# Designing a nanobody against a Sphingomonas CopC domain-containing protein

Target sequence: MRRLILSSAAAMLIAAPAFAHPDLVSSTPAADATVAPTNRVEITFSDKLTAQSVGATLEMVDMPGMRMAAPMKMKAATSVSTDGMTLIATTSKPLPKGTYKLTYHVASADTHGVDGDLAFTVQ

Starting nanobody, numbered sequentially like the target: DVQLQASGGGSVQAGGSLRLSCVASQNISDFGVVGWYRQVPGSQRERVALIVLESIDYAGSVEGRFTISRDNAKNSIYLQMNNLKPEDSAVYYCRAFGKGDYWGQGTQVTVSS

Predicted starting complex, target first:
């Protein structure tokens, strides 16, 4: 006639420090913005990027006067800014009027990659 | 203004080939989008092939059979159509889009089985 009170030691789940992964801080064009023709898309992140671990695909999703059946991949060069904070995608000429989506993968030295996307309109 | 003159249509049997040409009245290198569309009577005009800057796009139904090209020196846009099928029968229109939006008058392609 004695119940042992088992104190459940709640195992503290010590959250491993969430290593900072690069978060989107800003972009040009801004997300969902309408802009004049440009040949350059920039995304600035919260952490320095590893240049070897970045990539982006720029797609035209729609254009005036005719629906596109599927997005069209645009030829664009990708690079990282000299301060390491900005992913840069460039085309050889200003983008035509249309709606665009940049899909990207970035990583910092401390983390696995982060995927995201950015949409904008050229008018 | 830019005028586009489409030509090269005609009648062929299934499996045959045609080459469409579109000549612009002035320099087309300034247009970011050039291409070919087609229309069957009673339907909406549909995309066939586009050149957007240096990227090329084909409708799924023509990929592998049709080839779009441009010759800026001749102010011309071409569509090589191989292994033609009856469902390719339509009026084909060229387009130049950028500073404005210009269409050719169309050229009829008829493919018999």
């Amino acid at each position: 006639m004695r119940r042992l009170i088992l104190s459940s030691a709640a195992a503290m789940l010590i959250a491993a420090p969430a290593f900072a992964h690069p978060d989107l801080v800003s972009s040009t064009p801004a997300a969902d913005a309408t802009v004049a023709p440009t040949n350059r898309v920039e995304i600035t992140f919260s952490d320095k990027l590893t240049a070897q671990s970045v990539g982006a695909t720029l797609e035209m999703v729609d254009m005036p006067g005719m629906r596109m059946a599927a997005p069209m991949k645009m030829k664009a060069a990708t690079s990282v800014s000299t301060d390491g904070m900005t992913l840069i995608a460039t085309t050889s000429k200003p983008l035509p009027k249309g709606t665009y989506k940049l899909t990207y993968h970035v990583a910092s030295a401390d983390t696995h990659g982060v995927d995201g996307d950015l949409a904008f309109t050229v008018q | 203004d830019v005028q586009l003159q489409a030509s090269g249509g005609g009648s062929v049997q299934a499996g045959g080939s045609l080459r469409l040409s579109c000549v612009a009245s002035q320099n087309i290198s300034d247009f970011g989008v050039v291409g070919w569309y087609r229309q069957v009577p009673g339907s909406q005009r549909e995309r066939v092939a586009l050149i957007v800057l240096e990227s090329i796009d084909y409708a799924g139904s023509v990929e592998g059979r049709f080839t779009i090209s441009r010759d800026n020196a001749k102010n011309s846009i071409y569509l090589q159509m191989n292994n033609l099928k009856p469902e390719d029968s339509a009026v084909y229109y060229c387009r130049a889009f950028g500073k404005g939006d210009y269409w050719g008058q169309g050229t009829q392609v008829t493919v018999s089985s």

All structures and binding effects here are computed, and however reasonable they look, none has been measured.

## 1. L50I + L53E + F97Y

With L50I + L53E + F97Y, the modelled interaction gets weaker, and no reliable pose emerges. In the starting nanobody, CDR2's L50 grazes target M63 and M72, L53 rests on target M74, K93 and P96, and CDR3's F97 lies against target M63, P64 and K97. Putting a charge into L53's largely nonpolar site may be costly, but the three effects cannot be separated.

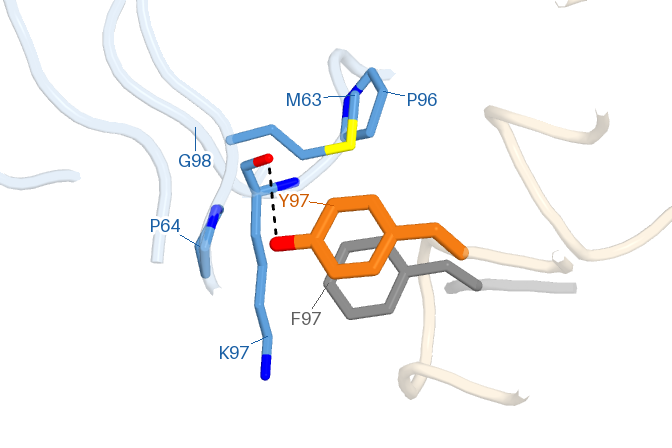
F97Y near target M63, P64, P96 and K97, with the old side chain gray, the new one orange and target residues blue. Only one of the repeated predictions is pictured each time, with dashes for its possible hydrogen bonds; only those that persist from model to model count as bonds in the text.

## 2. S55L

S55L is computed to be unfavorable. This CDR2 serine hydrogen-bonds to the backbone of target K73 and K75. Leucine's side chain cannot do that, which may explain why the complex has no dependable structure.

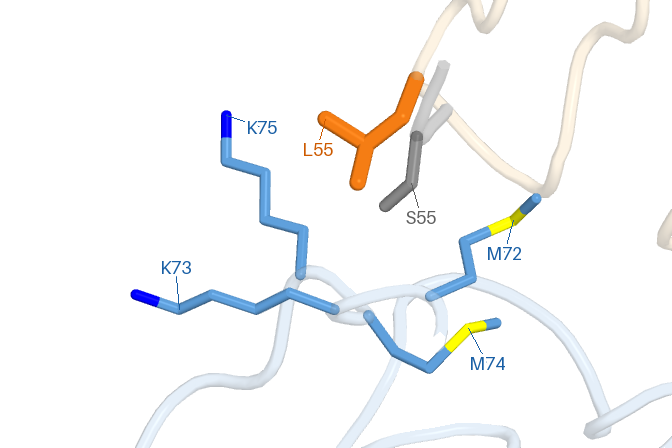
S55L beside target K73 and K75.

## 3. S55D + K99R + G100N

S55D + K99R + G100N makes the modelled interaction much stronger and becomes the working design. D55 gives up serine's hydrogen bonds and lies against target K75, an oppositely charged neighbor. In CDR3, K99 has no lasting contact, whereas R99 reaches target P37, hydrogen-bonds to the backbone of target Q123 and uses its own backbone to bond with target K97. Position 100 makes no steady contact either way.

The pose also shifts, moving binder L53 from target P96 to T91 and binder F97 onto P96. No single substitution can take the credit.

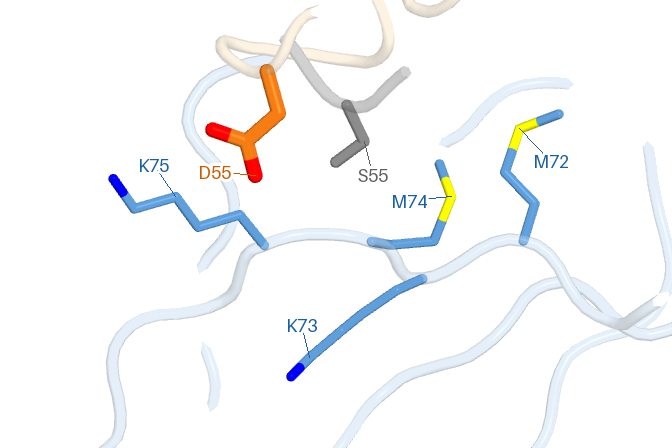
S55D beside target K73 and K75.

## 4. L50A

The modelled interaction gets much weaker with L50A. Leucine only brushes target M72, but alanine loses even that, and the binder's framework Y37 comes off target M66. L50 probably supports the surrounding binding surface more than its light contact suggests.

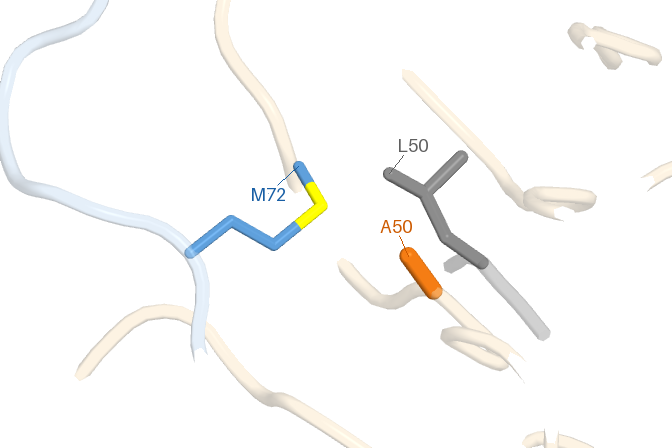
L50A near target M72.

## 5. V33Y + V52I + D55Q

V33Y + V52I + D55Q is computed to be strongly unfavorable, leaving the pose uncertain. CDR1's V33 sits lightly by target M72 and P96, CDR2's V52 nestles against target M72 and M74, and D55 meets target K75. Larger side chains could crowd the methionines, and glutamine removes the charge facing the lysine.

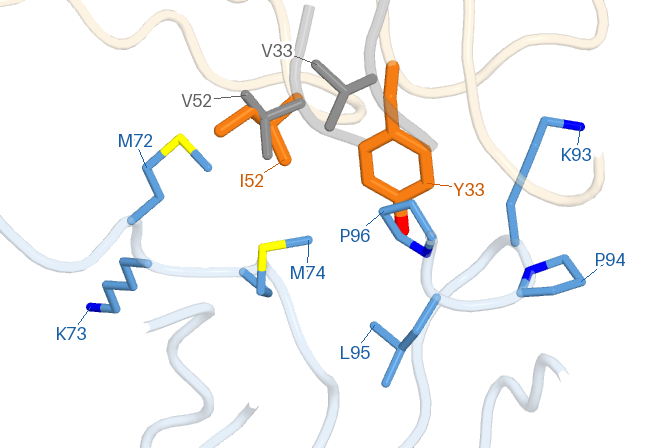
V33Y and V52I among target M72, M74 and P96.

## 6. E54H + D55E + G98S

For E54H + D55E + G98S, the modelled interaction is far weaker, with no trustworthy pose. CDR2's E54 normally hydrogen-bonds to target S92, D55 lies on target K75, and CDR3's G98 pairs backbone to backbone with target K97. Losing a charge, lengthening the aspartate or restricting the glycine backbone could each contribute.

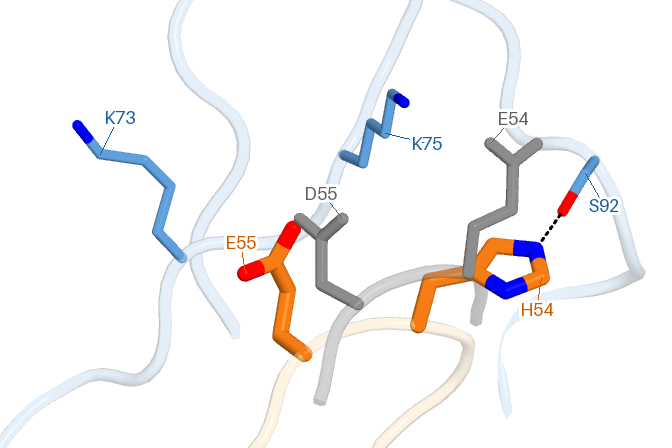
E54H and D55E near target K75 and S92.

## 7. L53W

L53W comes out as highly unfavorable in the computation, and the nanobody finds no convincing placement. Leucine fits among target M74, T91 and K93, where a rigid double ring is probably too bulky.

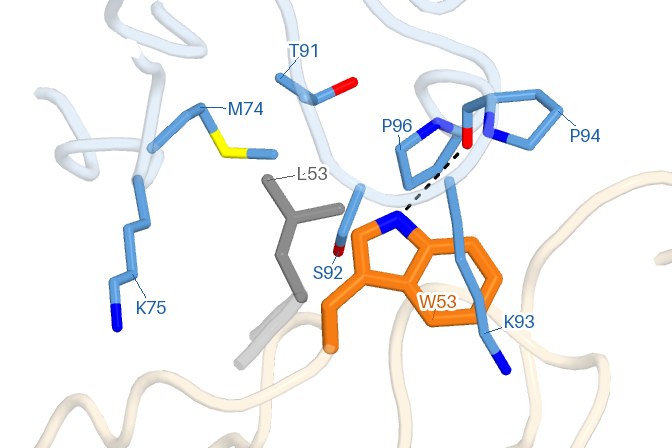
L53W among target M74, T91 and K93.

## 8. L53F

The modelled interaction gets weaker with L53F. Phenylalanine keeps leucine's partners and adds target L95, while binder R99 loses its backbone hydrogen bond to target K97. The contacts do not clearly explain the decline, though a flat ring may fit this site awkwardly.

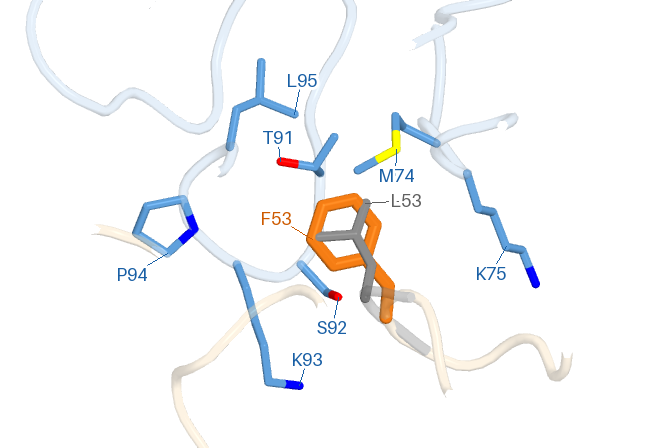
L53F among target M74, T91, K93 and L95.

## 9. G32D + E54R + G98E

G32D + E54R + G98E weakens the modelled interaction sharply and yields no settled pose. CDR1's G32 skims target K93, P94 and P96, E54 bonds to target S92, and binder G98 bonds to the target K97 backbone. Both glycines gain charged side chains close to the target, and R54 puts a positive charge on a loop facing lysines. Any of these could be responsible.

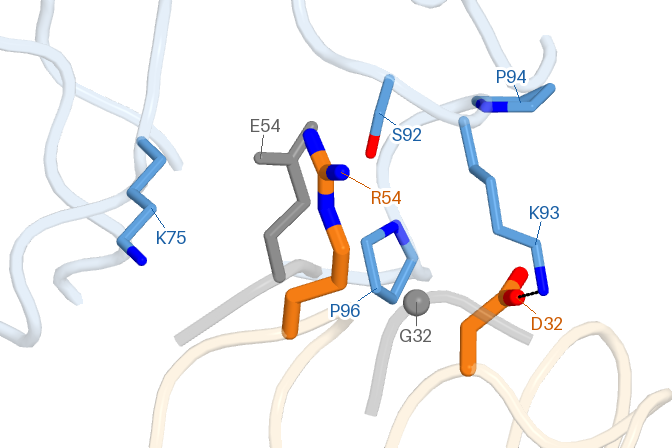
G32D and E54R near target S92, K93, P94 and P96.

## 10. F31L + G32D + F97R

F31L + G32D + F97R is computed to be very unfavorable. In CDR1, position 31 loses its faint contact with target K93, and D32 presses on target P96. Binder R97 keeps target M63 and K97 and bonds to the latter's backbone, but leaves P96. Binder S29 also loses its backbone hydrogen bond to K93. Replacing a ring with a charge, and placing another charge against proline, plausibly outweighs the new contacts.

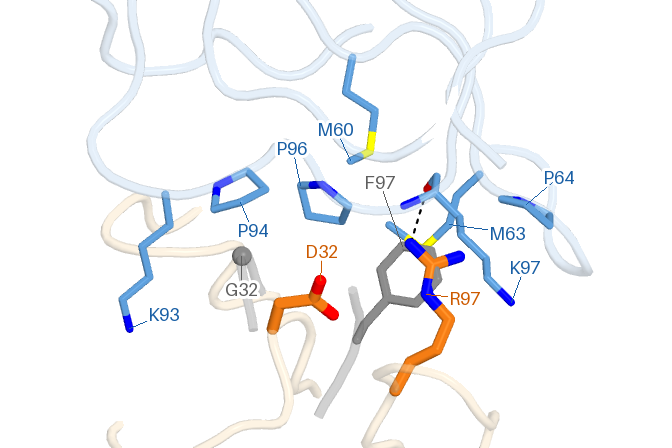
F97R and G32D near target M63, P96 and K97.

## 11. R99E

Reversing a charge with R99E makes the modelled interaction weaker. The backbone bond to target K97 survives, but the contacts with target P37 and Q123 disappear and the pose shifts. Arginine's reach and hydrogen-bond donors appear useful here, which suggests it contributed to design 3.

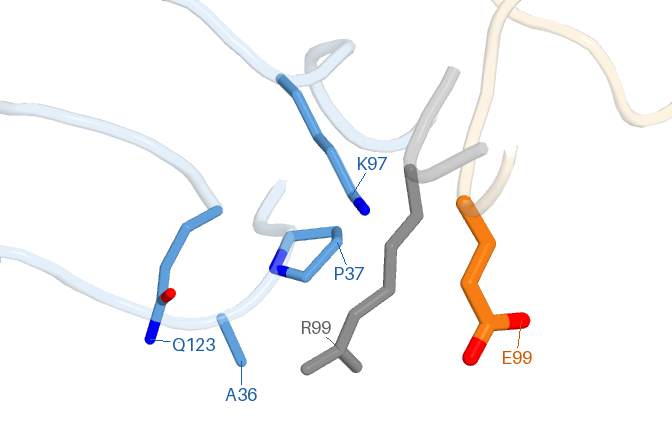
R99E near target P37, K97 and Q123.

## 12. L53M

With L53M the modelled interaction gets stronger, and this becomes the working design. Methionine retains target M74, T91 and K93 and extends to K75 and L95. Binder D55 now forms a salt bridge with K75, and binder R70 no longer sits near the like-charged K93, although R99 loses its backbone bond to target K97.

Phenylalanine also reaches L95, so that contact alone is not enough. A flexible, unbranched chain probably follows this surface better than a ring.

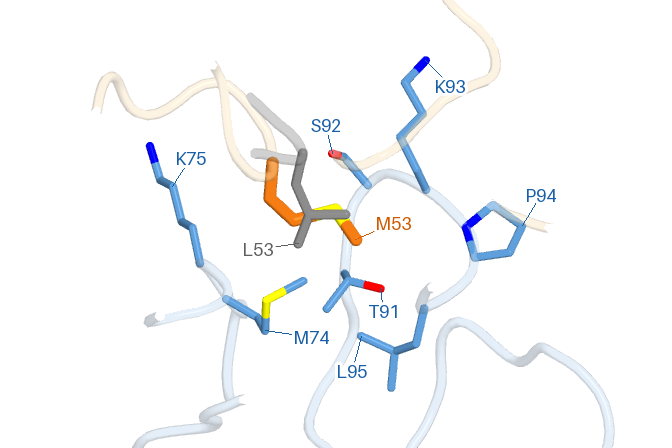
L53M among target M74, K75, T91, K93 and L95.

## 13. F97Q

F97Q is computed to be heavily unfavorable, with no reliable pose. The binder's phenylalanine covers target M63, P96 and K97, and a polar amide is probably a poor replacement on that mostly nonpolar patch.

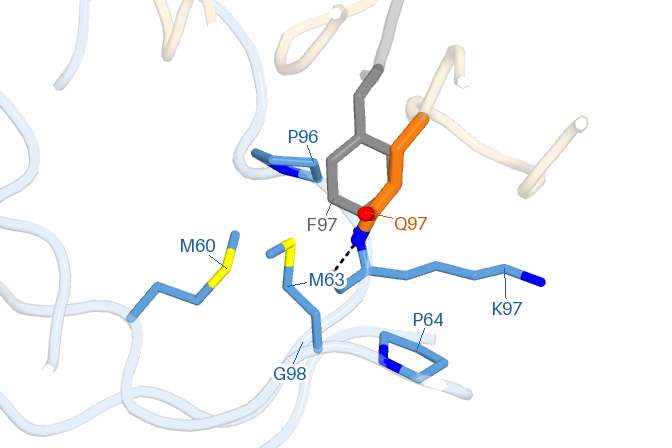
F97Q near target M63, P96 and K97.

## 14. E54Q

After E54Q, the modelled interaction is much weaker and the pose is unresolved. E54 makes only marginal contact with target S92 in the working design, so direct contacts do not explain this. Since glutamine has nearly the same shape, the likely loss is longer-range attraction to the target's lysines.

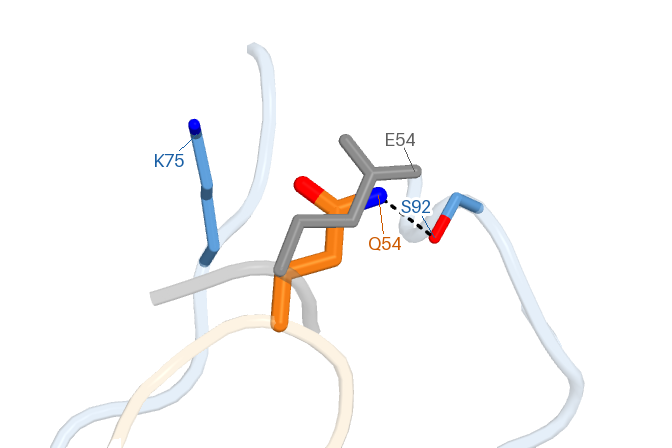
E54Q near target K75 and S92.

## 15. F97Y

F97Y is computed to be favorable and is kept in the working design. Tyrosine preserves the packing on target M63, P96 and K97 and adds a hydrogen bond to the K97 backbone. Binder E54 also gains a salt bridge with target K93.

The same substitution appears in design 1, with different companions and a different background. A combination's outcome can therefore hide a useful substitution.

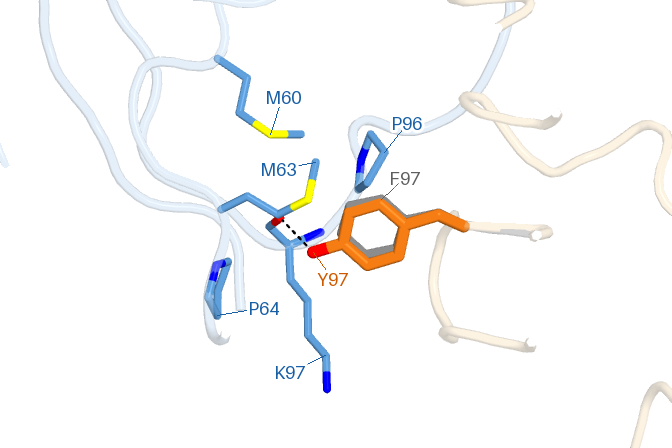
F97Y near target M63, P96 and K97.

## 16. S29T

S29T leaves the modelled interaction essentially unchanged, so the working design keeps serine. This CDR1 position bonds to target K93 through its own backbone, which threonine does equally well.

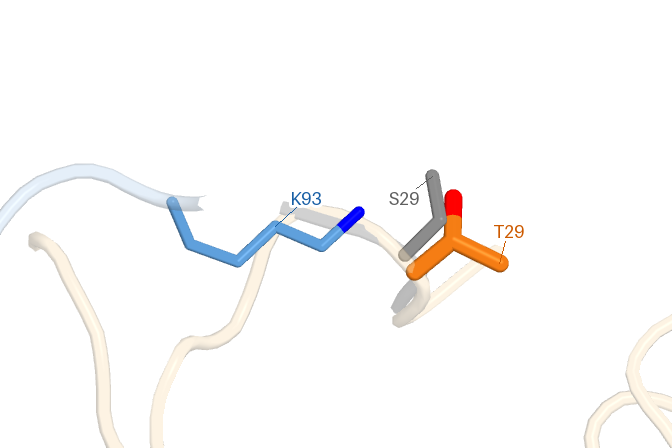
S29T beside target K93.

## 17. M53L + Y97F + R99D

The modelled interaction gets far weaker with M53L + Y97F + R99D. L53 trades target K75 and T91 for P96. Binder F97 loses tyrosine's hydrogen bond and moves from P96 to target P64. D99 bonds to target K97 through its backbone but gives up arginine's packing on target P37 and P94. The pose shifts, and the salt bridges from E54 and D55 both break. This agrees with the earlier single substitutions at these positions.

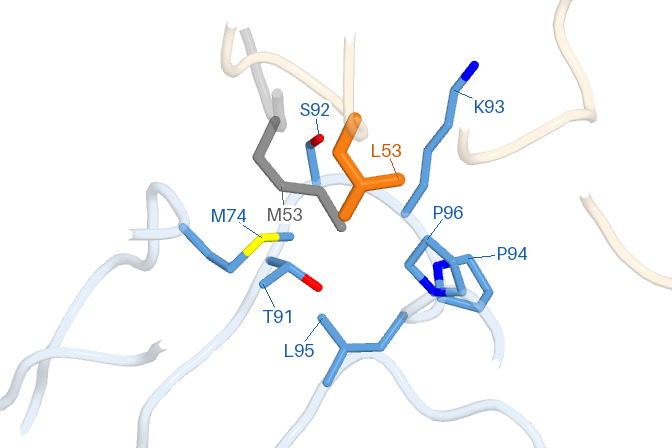
M53L among target M74, T91, K93, L95 and P96.

## 18. E54W

E54W is computed to be strongly unfavorable. Tryptophan lies against target S92 and hydrogen-bonds to it, but the salt bridge to target K93 is gone. Binder G98 regains its backbone bond to target K97, while R99 leaves target P94. As with E54Q, the missing negative charge seems to matter most.

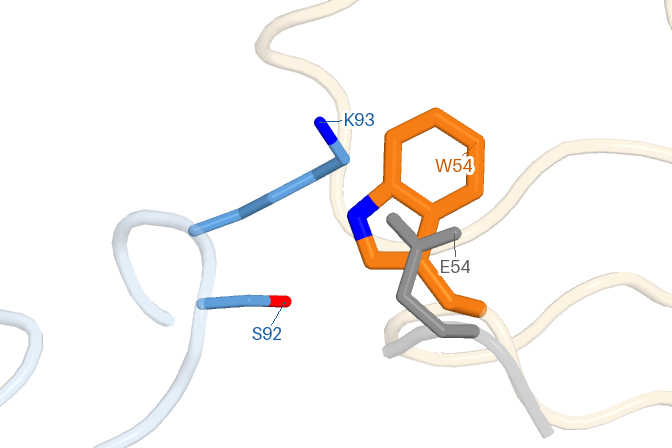
E54W beside target S92 and K93.

## What the predictions favor

The best design overall is design 15, which carries L53M + S55D + F97Y + K99R + G100N. Its modelled interaction is much stronger than the starting nanobody's, and its interface is predicted with confidence.

Final sequence: DVQLQASGGGSVQAGGSLRLSCVASQNISDFGVVGWYRQVPGSQRERVALIVMEDIDYAGSVEGRFTISRDNAKNSIYLQMNNLKPEDSAVYYCRAYGRNDYWGQGTQVTVSS

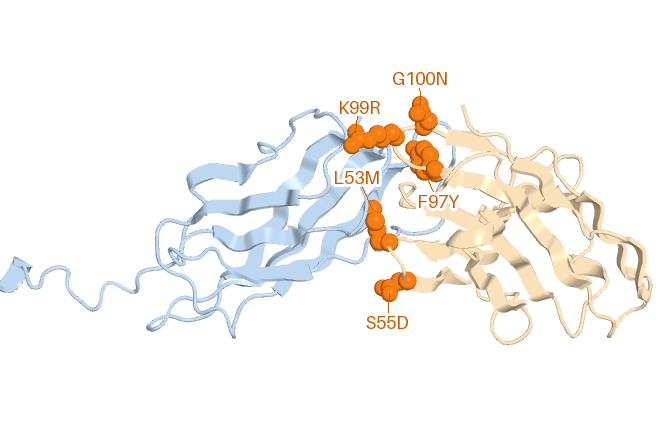
The final complex, with the target pale blue, the binder pale orange and side chains that differ from the start as orange spheres.

This target mainly offers loops rich in methionine, proline and lysine. In CDR2, the predictions favor flexible methionine at 53, beside V52 on target M74, followed by acidic E54 and D55 facing target K93 and K75. In CDR3, they favor tyrosine at 97, which combines ring packing with a hydrogen bond to the target backbone, and arginine at 99, reaching target P37 and P94.

Framework Y37 and W103 cover target M66, with L50 apparently supporting Y37. Position 29 binds through its backbone and accepts serine or threonine, while N100 has no demonstrated role.

The predictions argue against aromatic rings at 53, removing the charge at 54, leucine at 55, glutamine at 97, acids at 99 and shrinking L50 to alanine. Replacing binder G32 or G98 also looks risky, though those substitutions appear only in combinations.